The target is a RidA family protein from Pseudomonadota.

Target sequence: MKYSSLLARAMLSFCAVHLSYAQAASVDTPAPFKKENIYGVWSKNIFADASIVQGAYKTIYIAGMAAEDPITGKIAHLGDFSAQCKMSYDKIRKVLQAQGGDMGDIVNMTSYVTDARNIKTYLECQKESLGTAPLPPNTFVNVSQLAWPGMMVEVQVTAVIPLKNTDQ

Starting antibody Fv, numbered sequentially along each chain: VH: QVQLQQPGAELVQPGTSVRLSCKASGYTFTYYYMHWVKQRPGQGLEWIGEIYPRSGYTNYNEKFKTKATLTVDKSSSTAYMQLSSLTSEDSAVYYCTRVSPVGQGLEYWGQGTLVTVSA VL: DIQMTQSPASLSASVGETVTITCRASGNIGQRLAWYQQKQGKSPQLLVYNNFMLADGVPSRFSGSESGTQYSLKINSLQPEDFGSYYCQHHNLNTKTFGSGTKLELK

Every structure and effect described here is a prediction, and none rests on a binding measurement.

## Design 1: positions VH 102 and VL 54

With VH V102T and VL L54W, predicted affinity is higher than at the start. In CDR-H3, Thr102 rests against target Tyr39 and Lys44 as valine did. VL Leu54 only grazed Lys44, and tryptophan finds no stable partner. The pose shifts, adding hydrogen bonds from VH Tyr33 and Tyr57 to target backbone but costing VH Gln104 its bond to target Glu36. Neither change can be credited alone. This design becomes the parent.

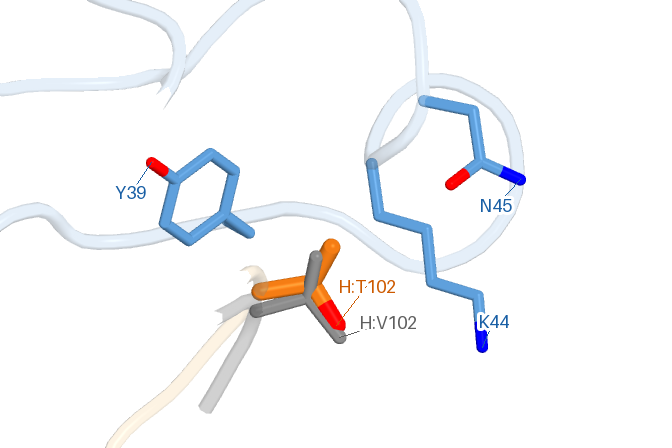
VH V102T beside target Tyr39, Lys44 and Asn45, with the old side chain gray, the new one orange and target residues blue. Here and below, any dashes link polar atoms that lie close in one sampled model; a bond that most other predictions lack is treated as absent in the text.

## Design 2: position VH 31

VH Y31H, in CDR-H1, has a negative predicted effect. Tyrosine hydrogen-bonds to target Asp102 and lies across Asp102, Gly104, Thr132 and Ala133. Histidine keeps the bond but packs against only Gly104 and Ala133, suggesting that the larger ring's coverage matters.

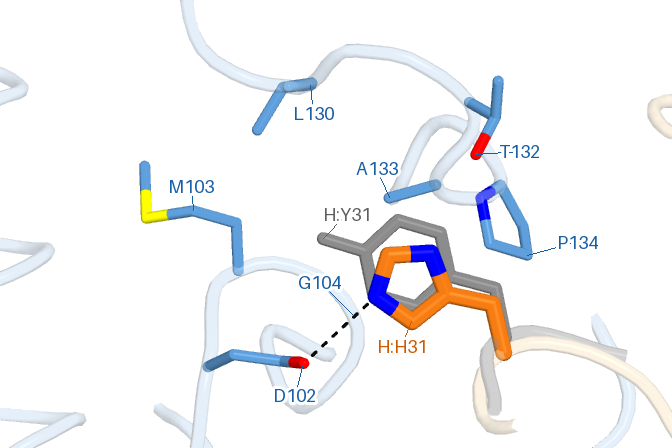
VH Y31H near target Asp102, Gly104, Thr132 and Ala133.

## Design 3: positions VH 33 and 104

Combining VH Y33W and Q104V leaves predicted affinity about the same. Tyr33 hydrogen-bonds to the backbone of target Phe33 and Lys35 and packs against Lys34. Tryptophan keeps the Lys35 bond and Lys34 contact but merely packs against Phe33. Val104 touches target Glu36 as glutamine did. The parent is kept.

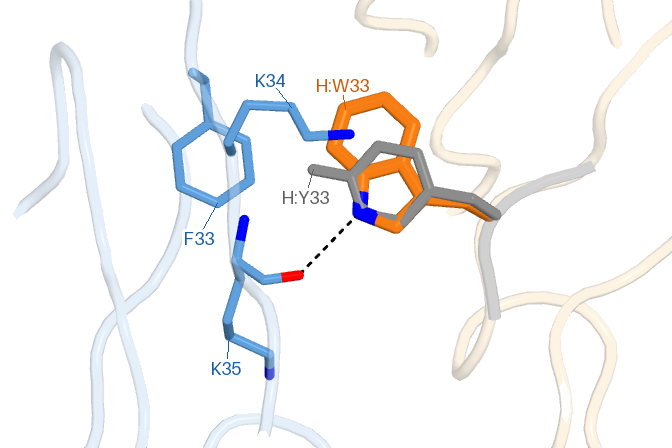
VH Y33W with target Phe33, Lys34 and Lys35.

## Design 4: position VH 55

After VH S55T in CDR-H2, computed binding goes down sharply. Either side chain touches target Pro162, and only a contact between VH Tyr57 and target Asn165 disappears, which hardly explains the drop. Threonine's branching may suit this loop poorly.

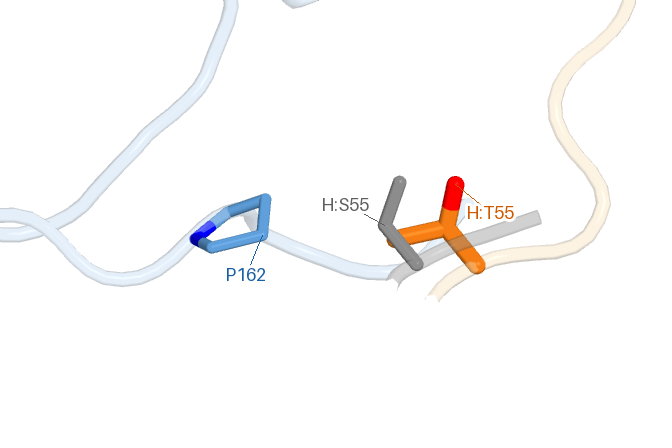
VH S55T next to target Pro162.

## Design 5: positions VH 28, 31 and 33

Together, VH T28N, Y31H and Y33W lower predicted affinity. Asn28 keeps the backbone hydrogen bond to target Thr132 but loses the one from threonine's side chain. His31 again covers less surface, despite a new bond to the target's Ala133 backbone, and Trp33 gives up tyrosine's bonds to target backbone. Y31H was unfavorable alone and may account for part of the loss.

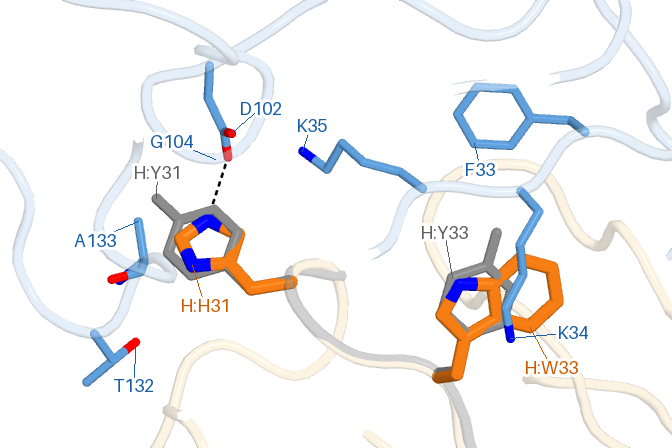
VH Y31H and Y33W with target Phe33, Lys34, Lys35, Asp102 and Ala133.

## Design 6: position VH 57

Predicted affinity increases with VH Y57D. Tyrosine reached from CDR-H2 to target Asn165 and the backbone of Leu163 and Lys164. Aspartate gives these up, stays against target Pro32 and Phe33, and hydrogen-bonds to the Phe33 backbone. A short acceptor well placed on that backbone seems worth more than the longer reach. This is the new parent.

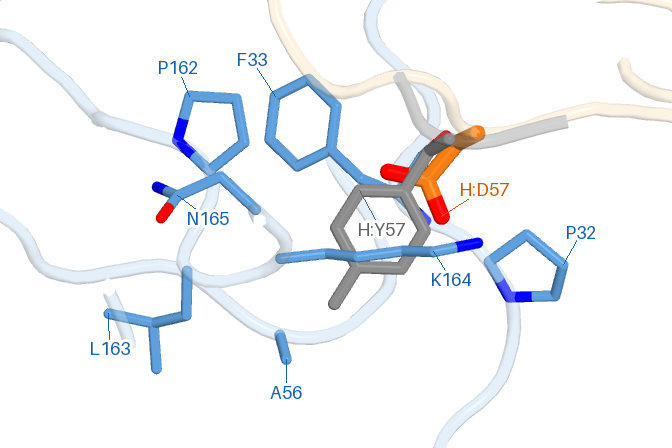
VH Y57D among target Pro32, Phe33, Leu163, Lys164 and Asn165.

## Design 7: positions VH 50 and 102

The predicted effect of VH E50T with T102W is strongly negative. Glu50 forms a salt bridge with target Lys34, which short, neutral threonine cannot replace. VH Tyr33 and VL Leu93 also lose contacts with that lysine. Trp102 keeps target Tyr39 and Lys44 and adds a bond to the Lys44 backbone. Disruption around Lys34 is a plausible cause, though tryptophan's bulk may contribute.

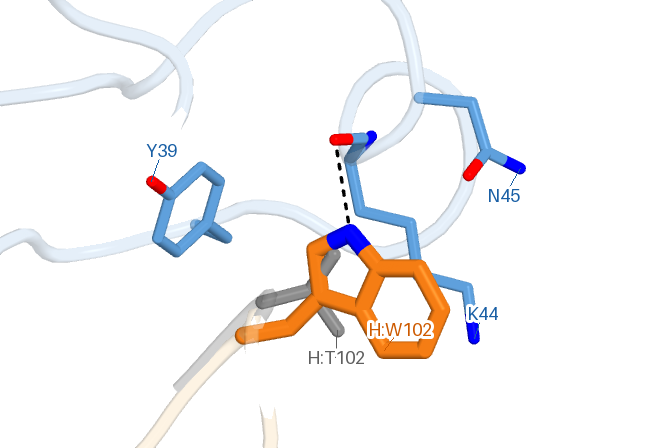
VH T102W beside target Tyr39, Lys44 and Asn45.

## Design 8: positions VH 52, VH 55 and VL 32

With VH Y52D, VH S55V and VL R32W, predicted affinity is far lower. In the parent, Tyr52 packs against target Phe33, Ser55 touches Pro162, and Arg32 forms a salt bridge with Glu36. The pose moves and no replacement holds a lasting contact. An aromatic contact and a charge pair vanish together, so their costs cannot be separated.

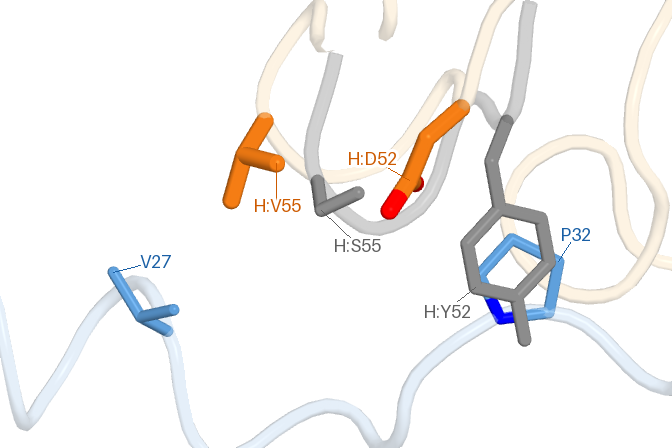
VH S55V and Y52D near target Val27 and Pro32, with the old binder laid onto the new pose.

## Design 9: position VH 33

On its own, VH Y33W makes computed binding go down. Tryptophan packs against target Phe33 and Lys34 but loses tyrosine's bonds to the Phe33 and Lys35 backbone. VH Asp57 also loses its Phe33 bond and Pro32 contact. The tyrosine hydroxyl appears valuable here, although design 3, with a different parent and a second change, tolerated tryptophan.

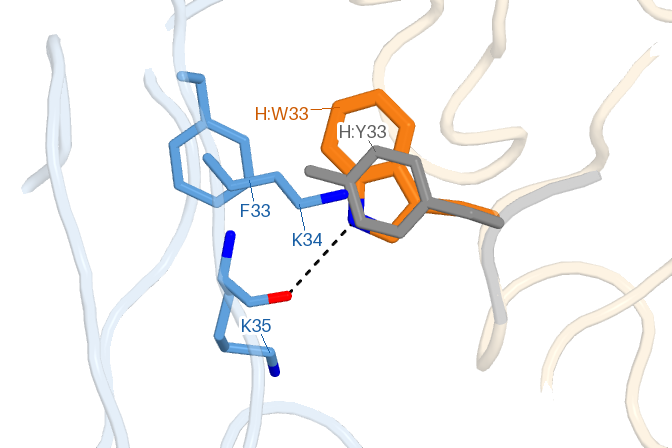
VH Y33W against target Phe33, Lys34 and Lys35.

## Design 10: positions VH 33, VH 102 and VL 54

Predicted affinity decreases when VH Y33Q, VH T102V and VL W54M are combined. Gln33 only brushes target Lys35, losing tyrosine's backbone bonds and its packing on Lys34. Val102 and Met54 make the same contacts as the residues they replace. Position 33 is the likeliest cause, though it is not isolated.

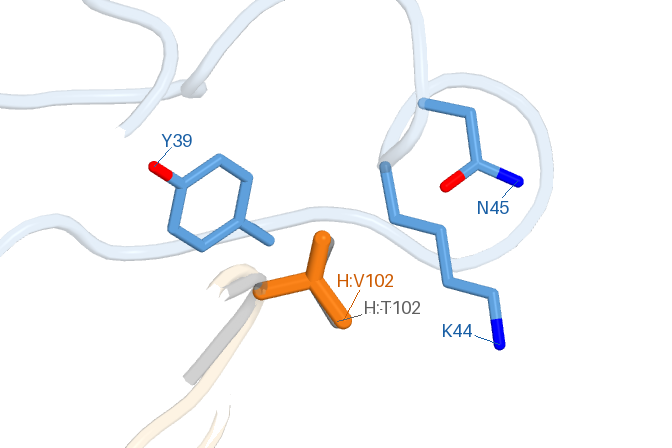
VH T102V beside target Tyr39, Lys44 and Asn45.

## Design 11: positions VH 32, VH 102 and VL 94

VH Y32W, VH T102S and VL N94R have a positive predicted effect. Trp32 preserves tyrosine's bond to the target's Thr132 backbone and its packing on Pro134, while Ser102 stays against target Tyr39 and Lys44. In CDR-L3, Arg94 keeps asparagine's hydrogen bond to target Gln54 and also reaches Pro32, packing against it and bonding to its backbone. That reach may explain the gain, but all three changes enter the new parent together.

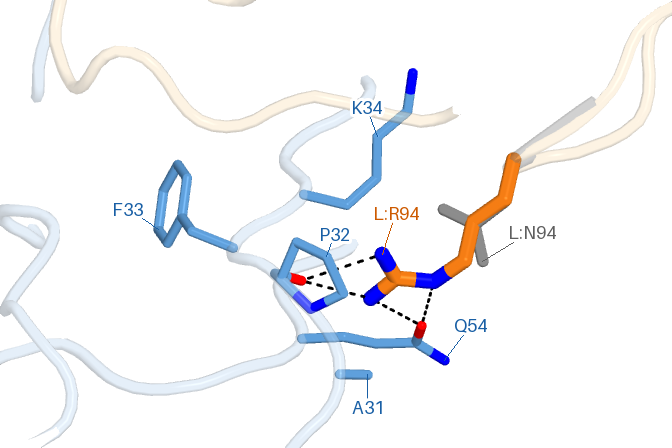
VL N94R with target Pro32 and Gln54.

## Design 12: positions VH 27, 54 and 102

Computed binding goes down steeply with VH Y27Q, R54G and S102Y. No reliable pose emerges, so the new contacts are unknown. In the parent, Tyr27 touches target Thr132, and Arg54 pairs with target Asp105, bonds to the Gly100 backbone and packs against Pro162. Glycine has no side chain for those roles, and Tyr102 may also be too bulky.

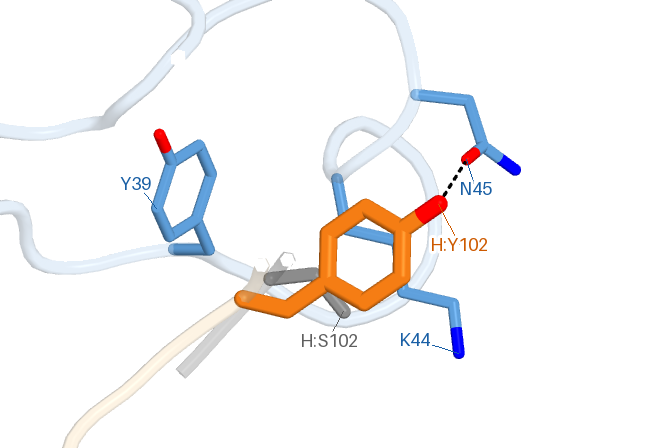
VH S102Y near target Tyr39, Lys44 and Asn45.

## Design 13: position VH 102

For VH S102I, predicted affinity is lower. Serine touches target Tyr39 and Lys44, whereas isoleucine retains only Lys44. A close approach of like charges, VL Lys96 and target Lys34, disappears without rescuing the design. This site seems to prefer a small, polar side chain.

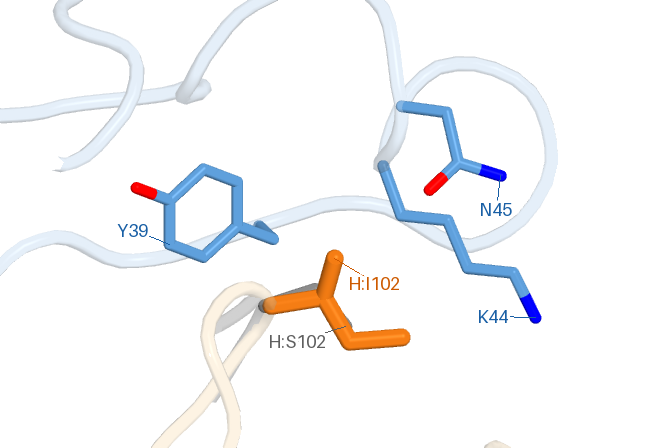
VH S102I with target Tyr39, Lys44 and Asn45.

## Design 14: position VL 94

VL R94W brings a large decrease in predicted affinity. Arginine's contacts with target Pro32 and Gln54 vanish, and tryptophan settles on nothing in their place. A flexible hydrogen-bond donor probably suits these partners better than a rigid ring.

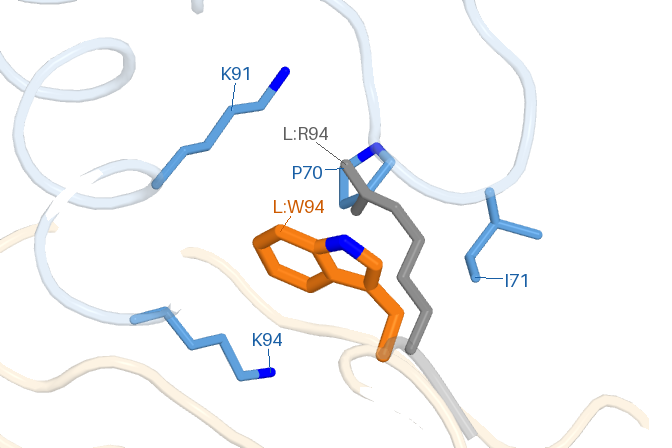
VL R94W with target Pro70, Ile71, Lys91 and Lys94, the old binder laid onto the new pose.

## Design 15: positions VH 31, 57 and 59

Under VH Y31R, D57S and N59S, predicted affinity is much lower. The pose is too uncertain to assign contacts. The changes remove Tyr31's ring from the surface around target Asp102 and Asp57's carboxylate from the target's Phe33 backbone, while Asn59 only skimmed target Pro32 and Lys34. Designs 2 and 6 suggest that the first two losses matter.

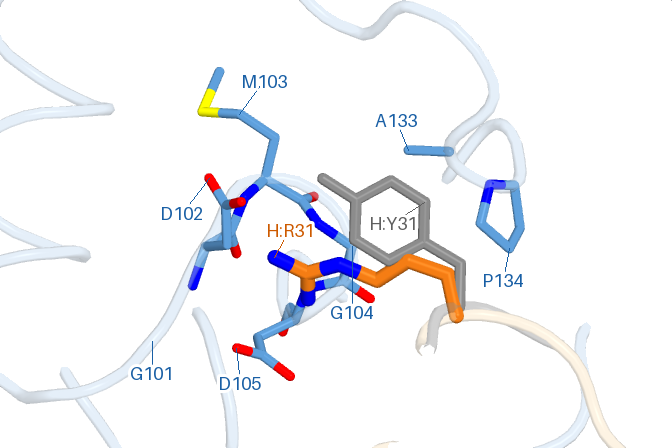
VH Y31R near target Asp102, Gly104 and Ala133, with the variant laid onto the parent's pose.

## Design 16: positions VH 28, 52 and 57

VH T28S, Y52W and D57E have a strongly negative predicted effect. Again the pose is unreliable. Thr28 bonded to target Thr132, while Tyr52 and Asp57 both met target Phe33. Each change looks conservative, but enlarging two neighbors of Phe33 at once may crowd it.

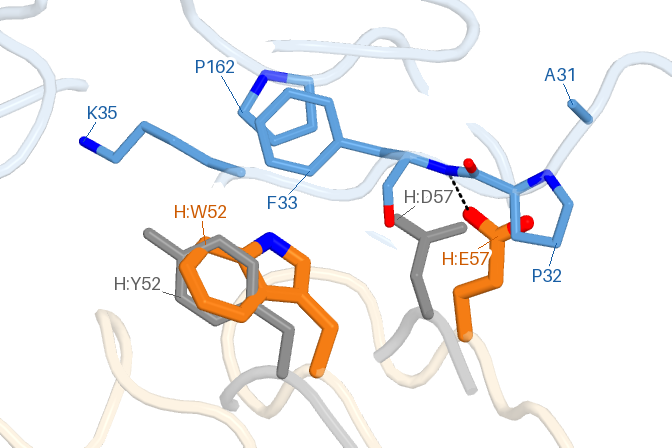
VH D57E and Y52W near target Pro32, Phe33 and Pro162.

## What the target asks of a binder

Design 11 is the best overall, with a confidently modelled interface and far higher predicted affinity than the start. It carries VH Y32W, Y57D and V102S, with VL L54W and N94R.

Final sequence: VH: QVQLQQPGAELVQPGTSVRLSCKASGYTFTYWYMHWVKQRPGQGLEWIGEIYPRSGDTNYNEKFKTKATLTVDKSSSTAYMQLSSLTSEDSAVYYCTRVSPSGQGLEYWGQGTLVTVSA VL: DIQMTQSPASLSASVGETVTITCRASGNIGQRLAWYQQKQGKSPQLLVYNNFMWADGVPSRFSGSESGTQYSLKINSLQPEDFGSYYCQHHNLRTKTFGSGTKLELK

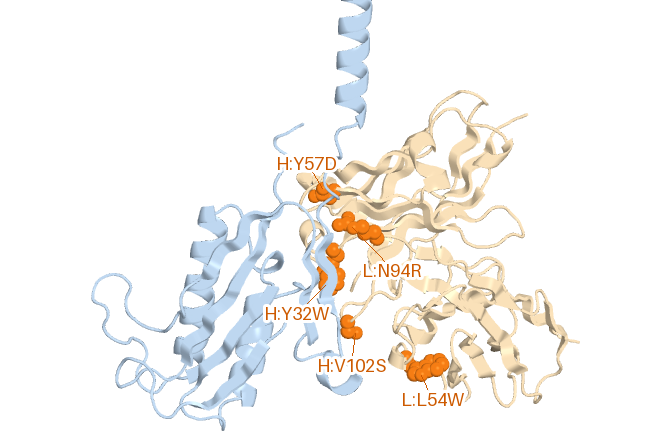
The final complex, with the target pale blue, the binder pale orange and side chains that differ from the start as orange spheres.

The predictions favor polar side chains that meet the target's backbone from Pro32 to Lys35: tyrosine at VH 33, aspartate at VH 57 and arginine at VL 94. Around target Asp102 and Thr132 to Pro134, they favor tyrosine at VH 31, with an aromatic ring at VH 32 and threonine at VH 28 alongside. Serine is preferred at VH 55, against target Pro162, and a small polar residue at VH 102, against Tyr39 and Lys44.

The best model also keeps VH Tyr52 on target Phe33 and pairs VH Glu50 with target Lys34, VH Arg54 with Asp105 and VL Arg32 with Glu36. These residues were only replaced alongside others, so their individual worth is uncertain, but every such design has far lower predicted affinity.

The predictions argue against breaking those charge pairs, shrinking the ring at VH 31, branching at VH 55, adding bulk at VH 102, or trading the hydrogen bonds of VH 33 and VL 94 for a larger ring.